Designing a minibinder for a clostridial DGC domain protein

A methionine, set between two glycines in a loop, was the most distinctive residue of this binding site. It belonged to a DGC domain-containing protein from Clostridia, the target for an 87-residue minibinder. All structures and outcomes here were computed, and none was checked by experiment.

Target sequence: MSKVVVIPCSGMGKVYGLIAREAALKVVRELKKNEAETKCLAYLVTGDEEIKNYMQGKKCITIDGCPKMCAAKNAKEAGAEVIEELKSIEFAKEKRAMKPGTATNLNEEGWEVVDYIADKIVEIIDNLEVK

Starting binder: GKEKYVKGIKDKDGNAYIILVDKDGKEIIVKKISKSLIKELEKLPGEDQIEAQMKLEKIVFEELEKRGFSEEFKESVEEIFMKLRFQ

Backbone model:
Amino acid sequence: MSKVVVIPCSGMGKVYGLIAREAALKVVRELKKNEAETKCLAYLVTGDEEIKNYMQGKKCITIDGCPKMCAAKNAKEAGAEVIEELKSIEFAKEKRAMKPGTATNLNEEGWEVVDYIADKIVEIIDNLEVK
Amino acid sequence: GKEKYVKGIKDKDGNAYIILVDKDGKEIIVKKISKSLIKELEKLPGEDQIEAQMKLEKIVFEELEKRGFSEEFKESVEEIFMKLRFQ
Repeated sequence: MSKVVVIPCSGMGKVYGLIAREAALKVVRELKKNEAETKCLAYLVTGDEEIKNYMQGKKCITIDGCPKMCAAKNAKEAGAEVIEELKSIEFAKEKRAMKPGTATNLNEEGWEVVDYIADKIVEIIDNLEVK
Repeated sequence: GKEKYVKGIKDKDGNAYIILVDKDGKEIIVKKISKSLIKELEKLPGEDQIEAQMKLEKIVFEELEKRGFSEEFKESVEEIFMKLRFQ
């Protein structure tokens, strides 16, 4: 059974990167621990042959915290099938949570956005199982 | 002198250092990340690697803030961690 790979942006110094990482962790550790896994973006950017081989044919959800879209680009370069490219700031806008904390400490608004993104990812994964 | 900045280096034994350079050029080690810790991090599942990176990031940022270095160095710290390949 192939797990969905959830890859958050590693953009340190940006609160929307922290939101992406926390959402990925919540999905992988709590909400879908048998159906989802994650990979550290640093491994993807190294171009390691082992990581590229592992990522071939994997369905991947990326969560980027800045306009550079590094998680999406690197997942595609590693050979993953990126089925959804999420932007954490867009989810913050939907929740009107525009002051979610700092790059190292989320406040209540920030955690609400984390939960919102995590729930969206769960929906995506559940829909794959129906299809 | 001039500007404070942060840099990362590896020594000959593979240990990584996050170093603050003050205006006078004085170097202060903010964090040492041993080769053995790097190797242990490489063995962890992806979620544990992400969490370890977040914890190390927080420690480094807190130390920089204590020394009067804050928001402007966060992207430099990110680049340093990428170069050091916490893997």

That methionine was target M12, and binder E57, E78 and F81 gathered around it. Along the binder's second helix, I50 nestled among target P8, R21, L25, T38 and C40, while binder D48 and E51 formed salt bridges with target R29. Each trial edited the best binder so far, called the working design, and was compared with it.

1. The variant with Q49->W and M82->W was predicted to have lower affinity. Binder Q49, in the second helix, had rested on target C40, and binder M82, in the third, on target A42. With both tryptophans, the binder could not be placed reliably. The large rings may have been hard to accommodate, but neither edit could be blamed alone.

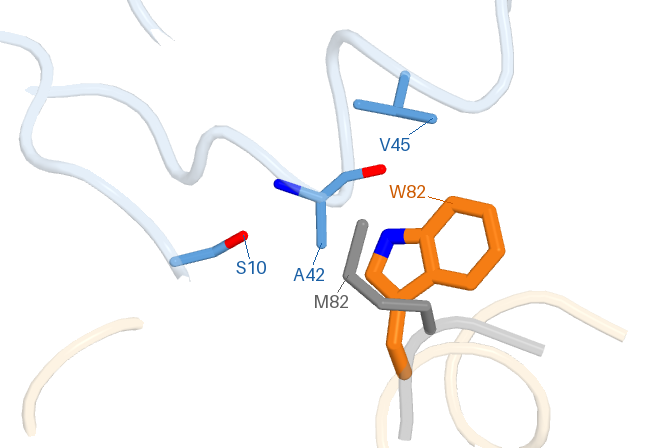
The M82->W edit, with the old side chain in gray, the new one in orange, and target S10, A42 and V45 in blue. Here and below, any dashes link polar atoms that lie close in one sampled model; the discussion ignores those that don't recur across predictions.

2. With I50->D included, the binder was expected to underperform the working design. The isoleucine had sat against target P8, R21, L25, T38 and C40, and the variant had no dependable binding pose. Aspartate is costly to remove from water, which probably made it a poor match for this largely nonpolar patch.

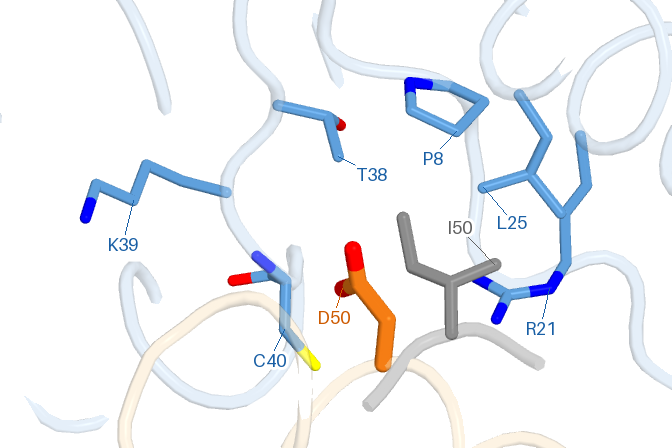
The I50->D edit among target P8, R21, L25, T38, K39 and C40.

3. Q49->P with E57->L, modelled against the target, gave a loss in affinity. Binder Q49 had touched target C40, while binder E57 had lain against target M12 and formed a salt bridge with target R21. The new arrangement was too uncertain to read. Proline can disturb a helix and leucine cannot pair with a charge, but their effects were not separated.

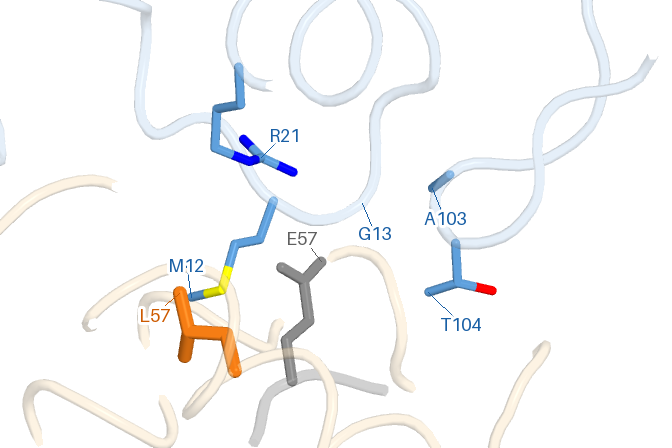
The E57->L edit near target M12, G13, R21 and T104, with the variant laid onto the earlier design's pose.

4. E47->Y was expected to weaken binding. The glutamate, in the second helix, had leaned on target V28 and R29, and no trustworthy pose emerged with tyrosine. A flexible acid may have suited the neighborhood of that arginine better than a bulky, neutral ring.

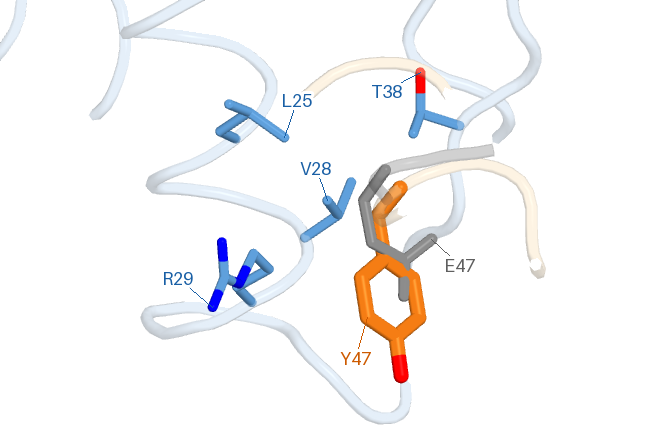
The E47->Y edit beside target L25, V28, R29 and T38.

5. As for E78->Y, the variant was predicted to bind much like the working design, and it was not kept. In the third helix, the glutamate had contacted target G11 and M12 and hydrogen bonded to the M12 backbone. Tyrosine gave up that bond but spread onto target S10 as well, perhaps an even trade.

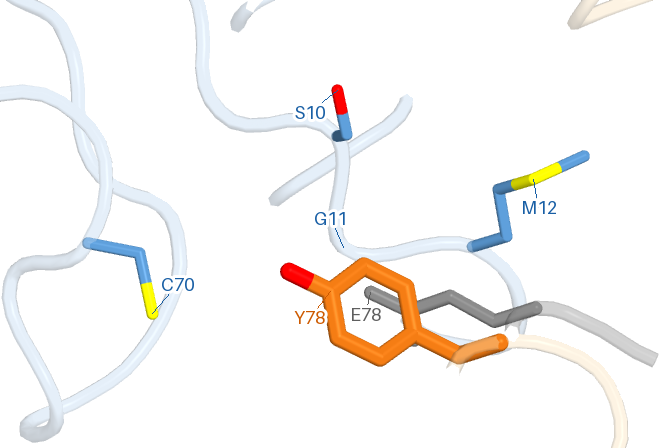
The E78->Y edit with target S10, G11, M12 and C70.

6. The E42->K variant was predicted to have higher affinity and became the working design. This first-helix glutamate had only grazed target Y43, and lysine made no consistent contact. Elsewhere, binder M82 reached target L41 and binder F61 left target T104. Reversing the charge may have helped, though the contacts offered no clear explanation.

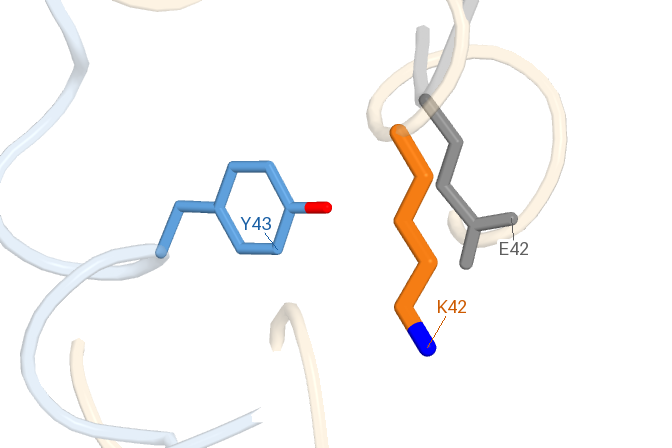
The E42->K edit near target Y43.

7. With K74->Y included, the binder was expected to track the working design closely. Tyrosine preserved this third-helix position's contact with target G13 and added target A103, while binder F61 shifted from target G13 to T104. The extra reach brought no evident benefit, so lysine stayed.

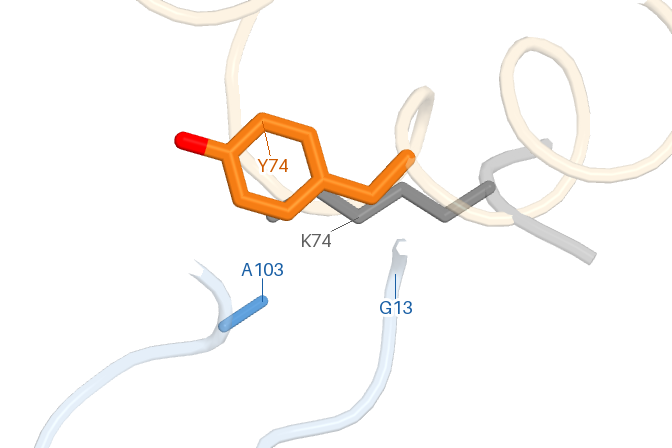
The K74->Y edit beside target G13 and A103.

8. Q53->H, modelled against the target, gave essentially no change in affinity and was set aside. From the second helix, glutamine had packed against target S10 and hydrogen bonded to both its side chain and its backbone. Histidine retained only the backbone bond, and binder K42 settled against target Y43. The fuller grip on the serine seemed dispensable here.

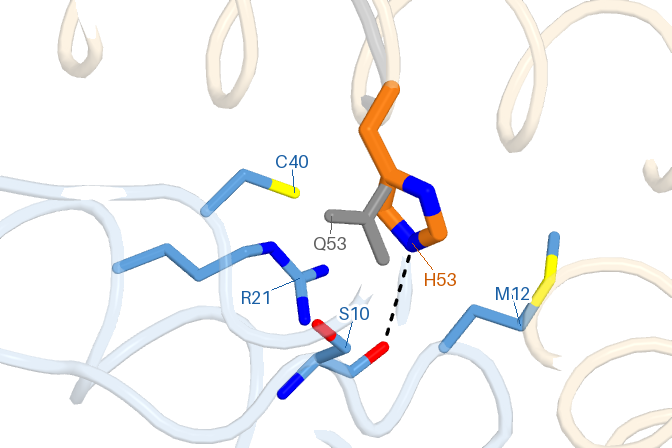
The Q53->H edit with target S10, M12, R21 and C40.

9. L37->Y together with I38->R was expected to improve binding, and both joined K42 in the working design. Neither first-helix position held a lasting target contact before or after. Elsewhere, binder K42 met target Y43, and binder Q49 and K74 gained hydrogen bonds to the backbones of target C40 and G13, respectively. Binder E75 lost its salt bridge to target K14. The benefit was presumably indirect and could not be assigned to either edit.

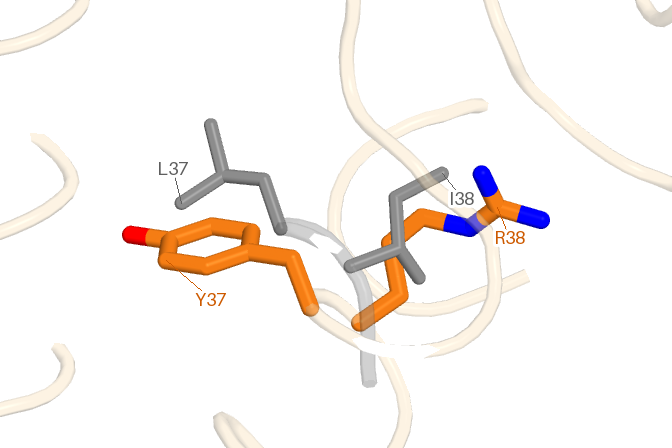
The L37->Y and I38->R edits, with no target residue close enough to be drawn.

10. As for E57->D, the variant was predicted to bind about as tightly as the working design, which stayed unchanged. The shorter acid still touched target M12 but no longer paired with target R21. Binder K74 also lost hold of target G13, while binder M82 gained target S10. The salt bridge from position 57 apparently was not essential.

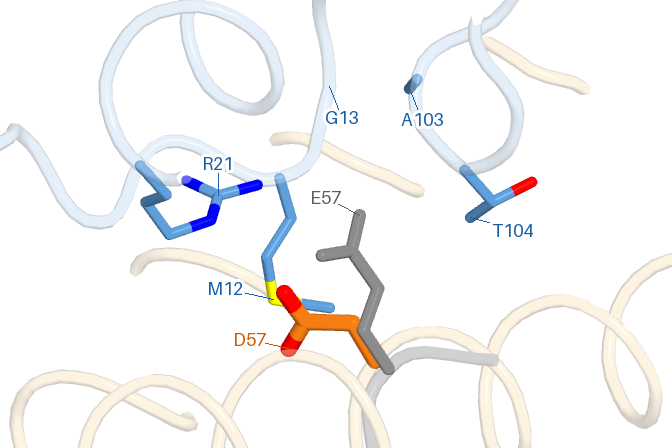
The E57->D edit near target M12, G13, R21 and T104.

11. The I50->V variant was predicted to have lower affinity. Valine still reached target R21, L25 and C40, but lost P8, T38 and K39. Nearby, hydrogen bonds from binder Q49 to target C40 and from binder Q53 to the target S10 side chain disappeared. Valine is only one carbon smaller, so this result and the earlier aspartate suggested that the patch needed both nonpolar character and enough volume.

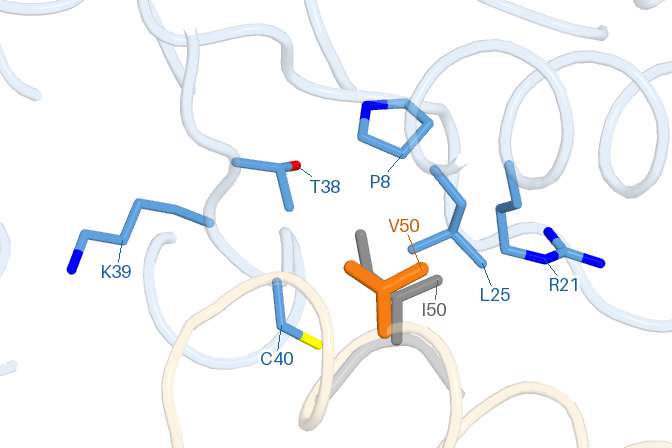
The I50->V edit among target P8, R21, L25, T38, K39 and C40.

12. With Q49->M included, the binder was expected to fall short of the working design. Methionine lay against target C40 and Y43 but gave up glutamine's hydrogen bond to the C40 backbone. Binder I50 also slipped off that cysteine, and binder Q53 and K74 lost hydrogen bonds. Added nonpolar contact seemingly did not make up for these losses.

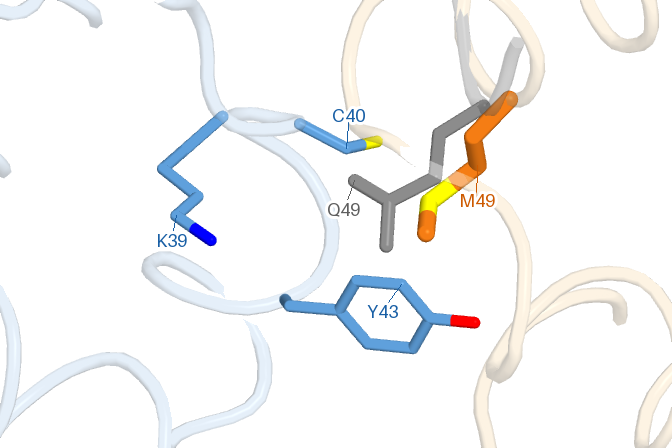
The Q49->M edit beside target K39, C40 and Y43.

13. E57->Y, modelled against the target, left affinity about the same and was not adopted. Tyrosine stayed on target M12 and exchanged the salt bridge with target R21 for contact with target G13 and T104. Binder Q49 and Q53 lost hydrogen bonds, while binder E78 gained one to the target G13 backbone. Broader packing may have offset the missing polar interactions.

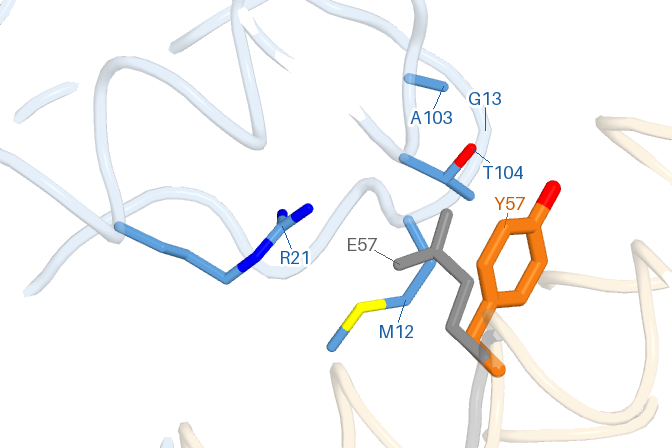
The E57->Y edit with target M12, G13, R21 and T104.

14. E47->Y, now made on the updated working design, was again expected to weaken binding. This time the contacts could be read: tyrosine remained on target R29 but left target V28, and neighboring binder D48 lost its salt bridge to R29. The ring may have disturbed the cluster of acids around that arginine.

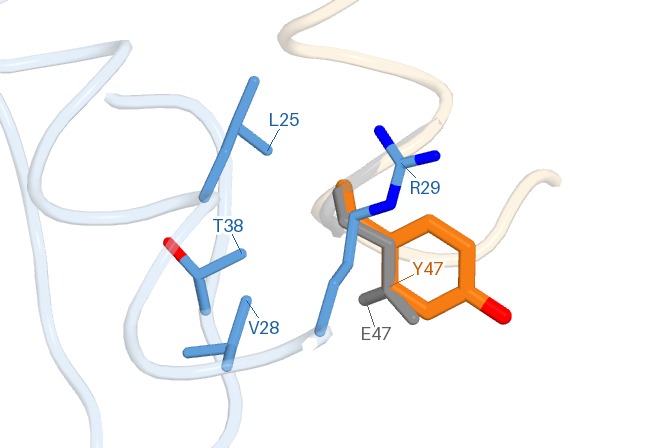
The E47->Y edit near target L25, V28, R29 and T38.

15. As for R85->V, the variant was predicted to bind more tightly, and the edit was carried forward. In the third helix, arginine had merely brushed target A42, and valine did little more at target Y43. Binder M54 gained target L18 and E22, and binder Q49 gained target Y43, although some polar contacts disappeared. Removing a long, charged side chain may have let the helices settle differently.

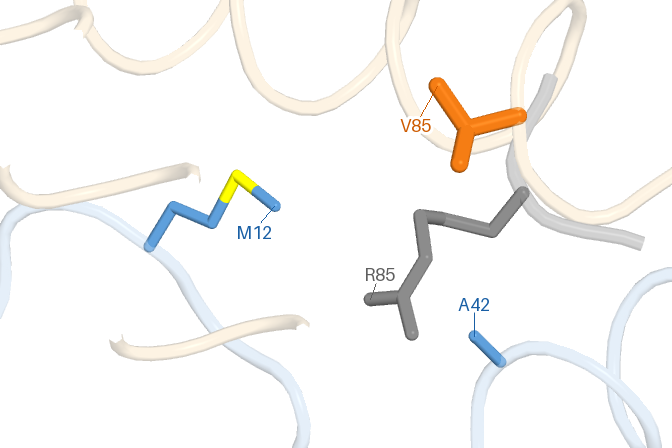
The R85->V edit with target M12 and A42.

16. The variant with K42->R and E75->D was predicted to preserve affinity, and neither edit was kept. By now binder K42 rested on target Y43 and formed a salt bridge with target D48, and arginine did the same. Neither acid at binder position 75, in the third helix, engaged the target steadily. Both edits conserved charge, which probably accounted for the result.

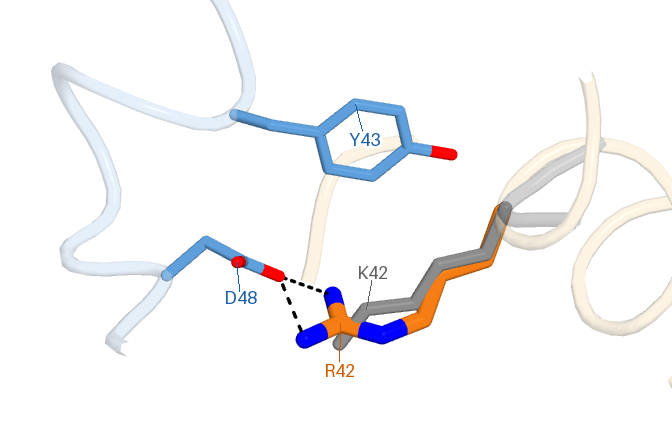
The K42->R edit beside target Y43 and D48.

17. With F86->D included, the binder was expected to underperform the working design. From the binder's terminal loop, phenylalanine had covered target C40, A42 and Y43, while its backbone hydrogen bonded to target T46. Aspartate only touched T46. Losing the ring's nonpolar cover likely outweighed a regained salt bridge between binder E78 and target K14.

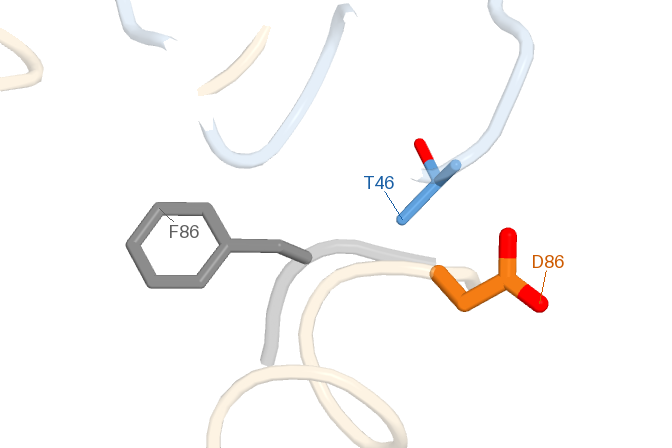
The F86->D edit near target T46, with the old binder laid onto the new pose.

18. M54->F with E57->F, modelled against the target, gave a loss in affinity. In the second helix, binder position 54 kept target L18 but traded R21 and E22 for T104. Binder F57 lay on target M12 and G13, without glutamate's salt bridge to target R21 or hydrogen bond to the G13 backbone. Binder I50 also lost target L25. Since tyrosine had been tolerated at 57, the ring at 54 or crowding between the two was a plausible cause, though neither edit was tested alone.

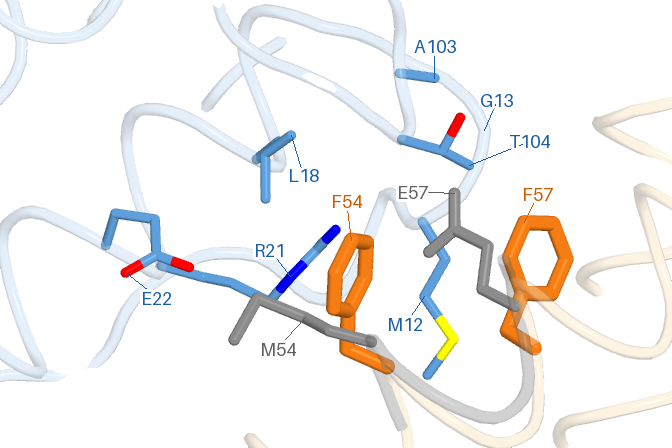
The M54->F and E57->F edits with target M12, G13, L18, R21, E22 and T104.

The best design overall came from trial 15 and carried L37->Y, I38->R, E42->K and R85->V. It was predicted to bind far better than the start, with a confidently modelled interface.

Final binder: GKEKYVKGIKDKDGNAYIILVDKDGKEIIVKKISKSYRKELKKLPGEDQIEAQMKLEKIVFEELEKRGFSEEFKESVEEIFMKLVFQ

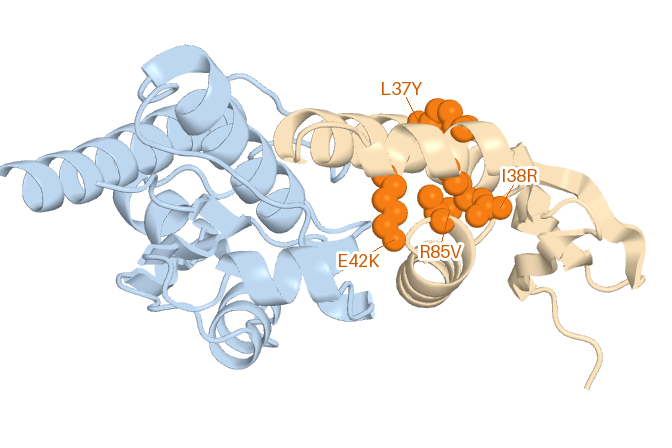
The whole final complex, with the target in pale blue, the binder in pale orange and the side chains that differ from the start as orange spheres.

For this target, the predictions favored substantial nonpolar side chains in two places: isoleucine at binder position 50, against target P8, L25 and C40, and phenylalanine at binder position 86, over target C40, A42 and Y43. They also favored keeping binder E47, D48 and E51 acidic around target R29, and binder Q49 beside target C40. The best design retained a flexible M54 across target L18, R21 and E22, and surrounded target M12 with binder Q53, E57, F61, E78 and F81. That region was more forgiving, accepting histidine at 53, aspartate or tyrosine at 57, and tyrosine at 78.

At the binder's edges, the predictions favored a positive charge at 42, near target Y43 and D48, valine over arginine at 85, and the Y37 and R38 pair away from the interface. The binder edits to avoid were aspartate at 50 or 86, a smaller side chain at 50, tyrosine at 47 and methionine at 49. Paired aromatic rings at 49 and 82 or at 54 and 57 were also disfavored, as was proline at 49 combined with leucine at 57.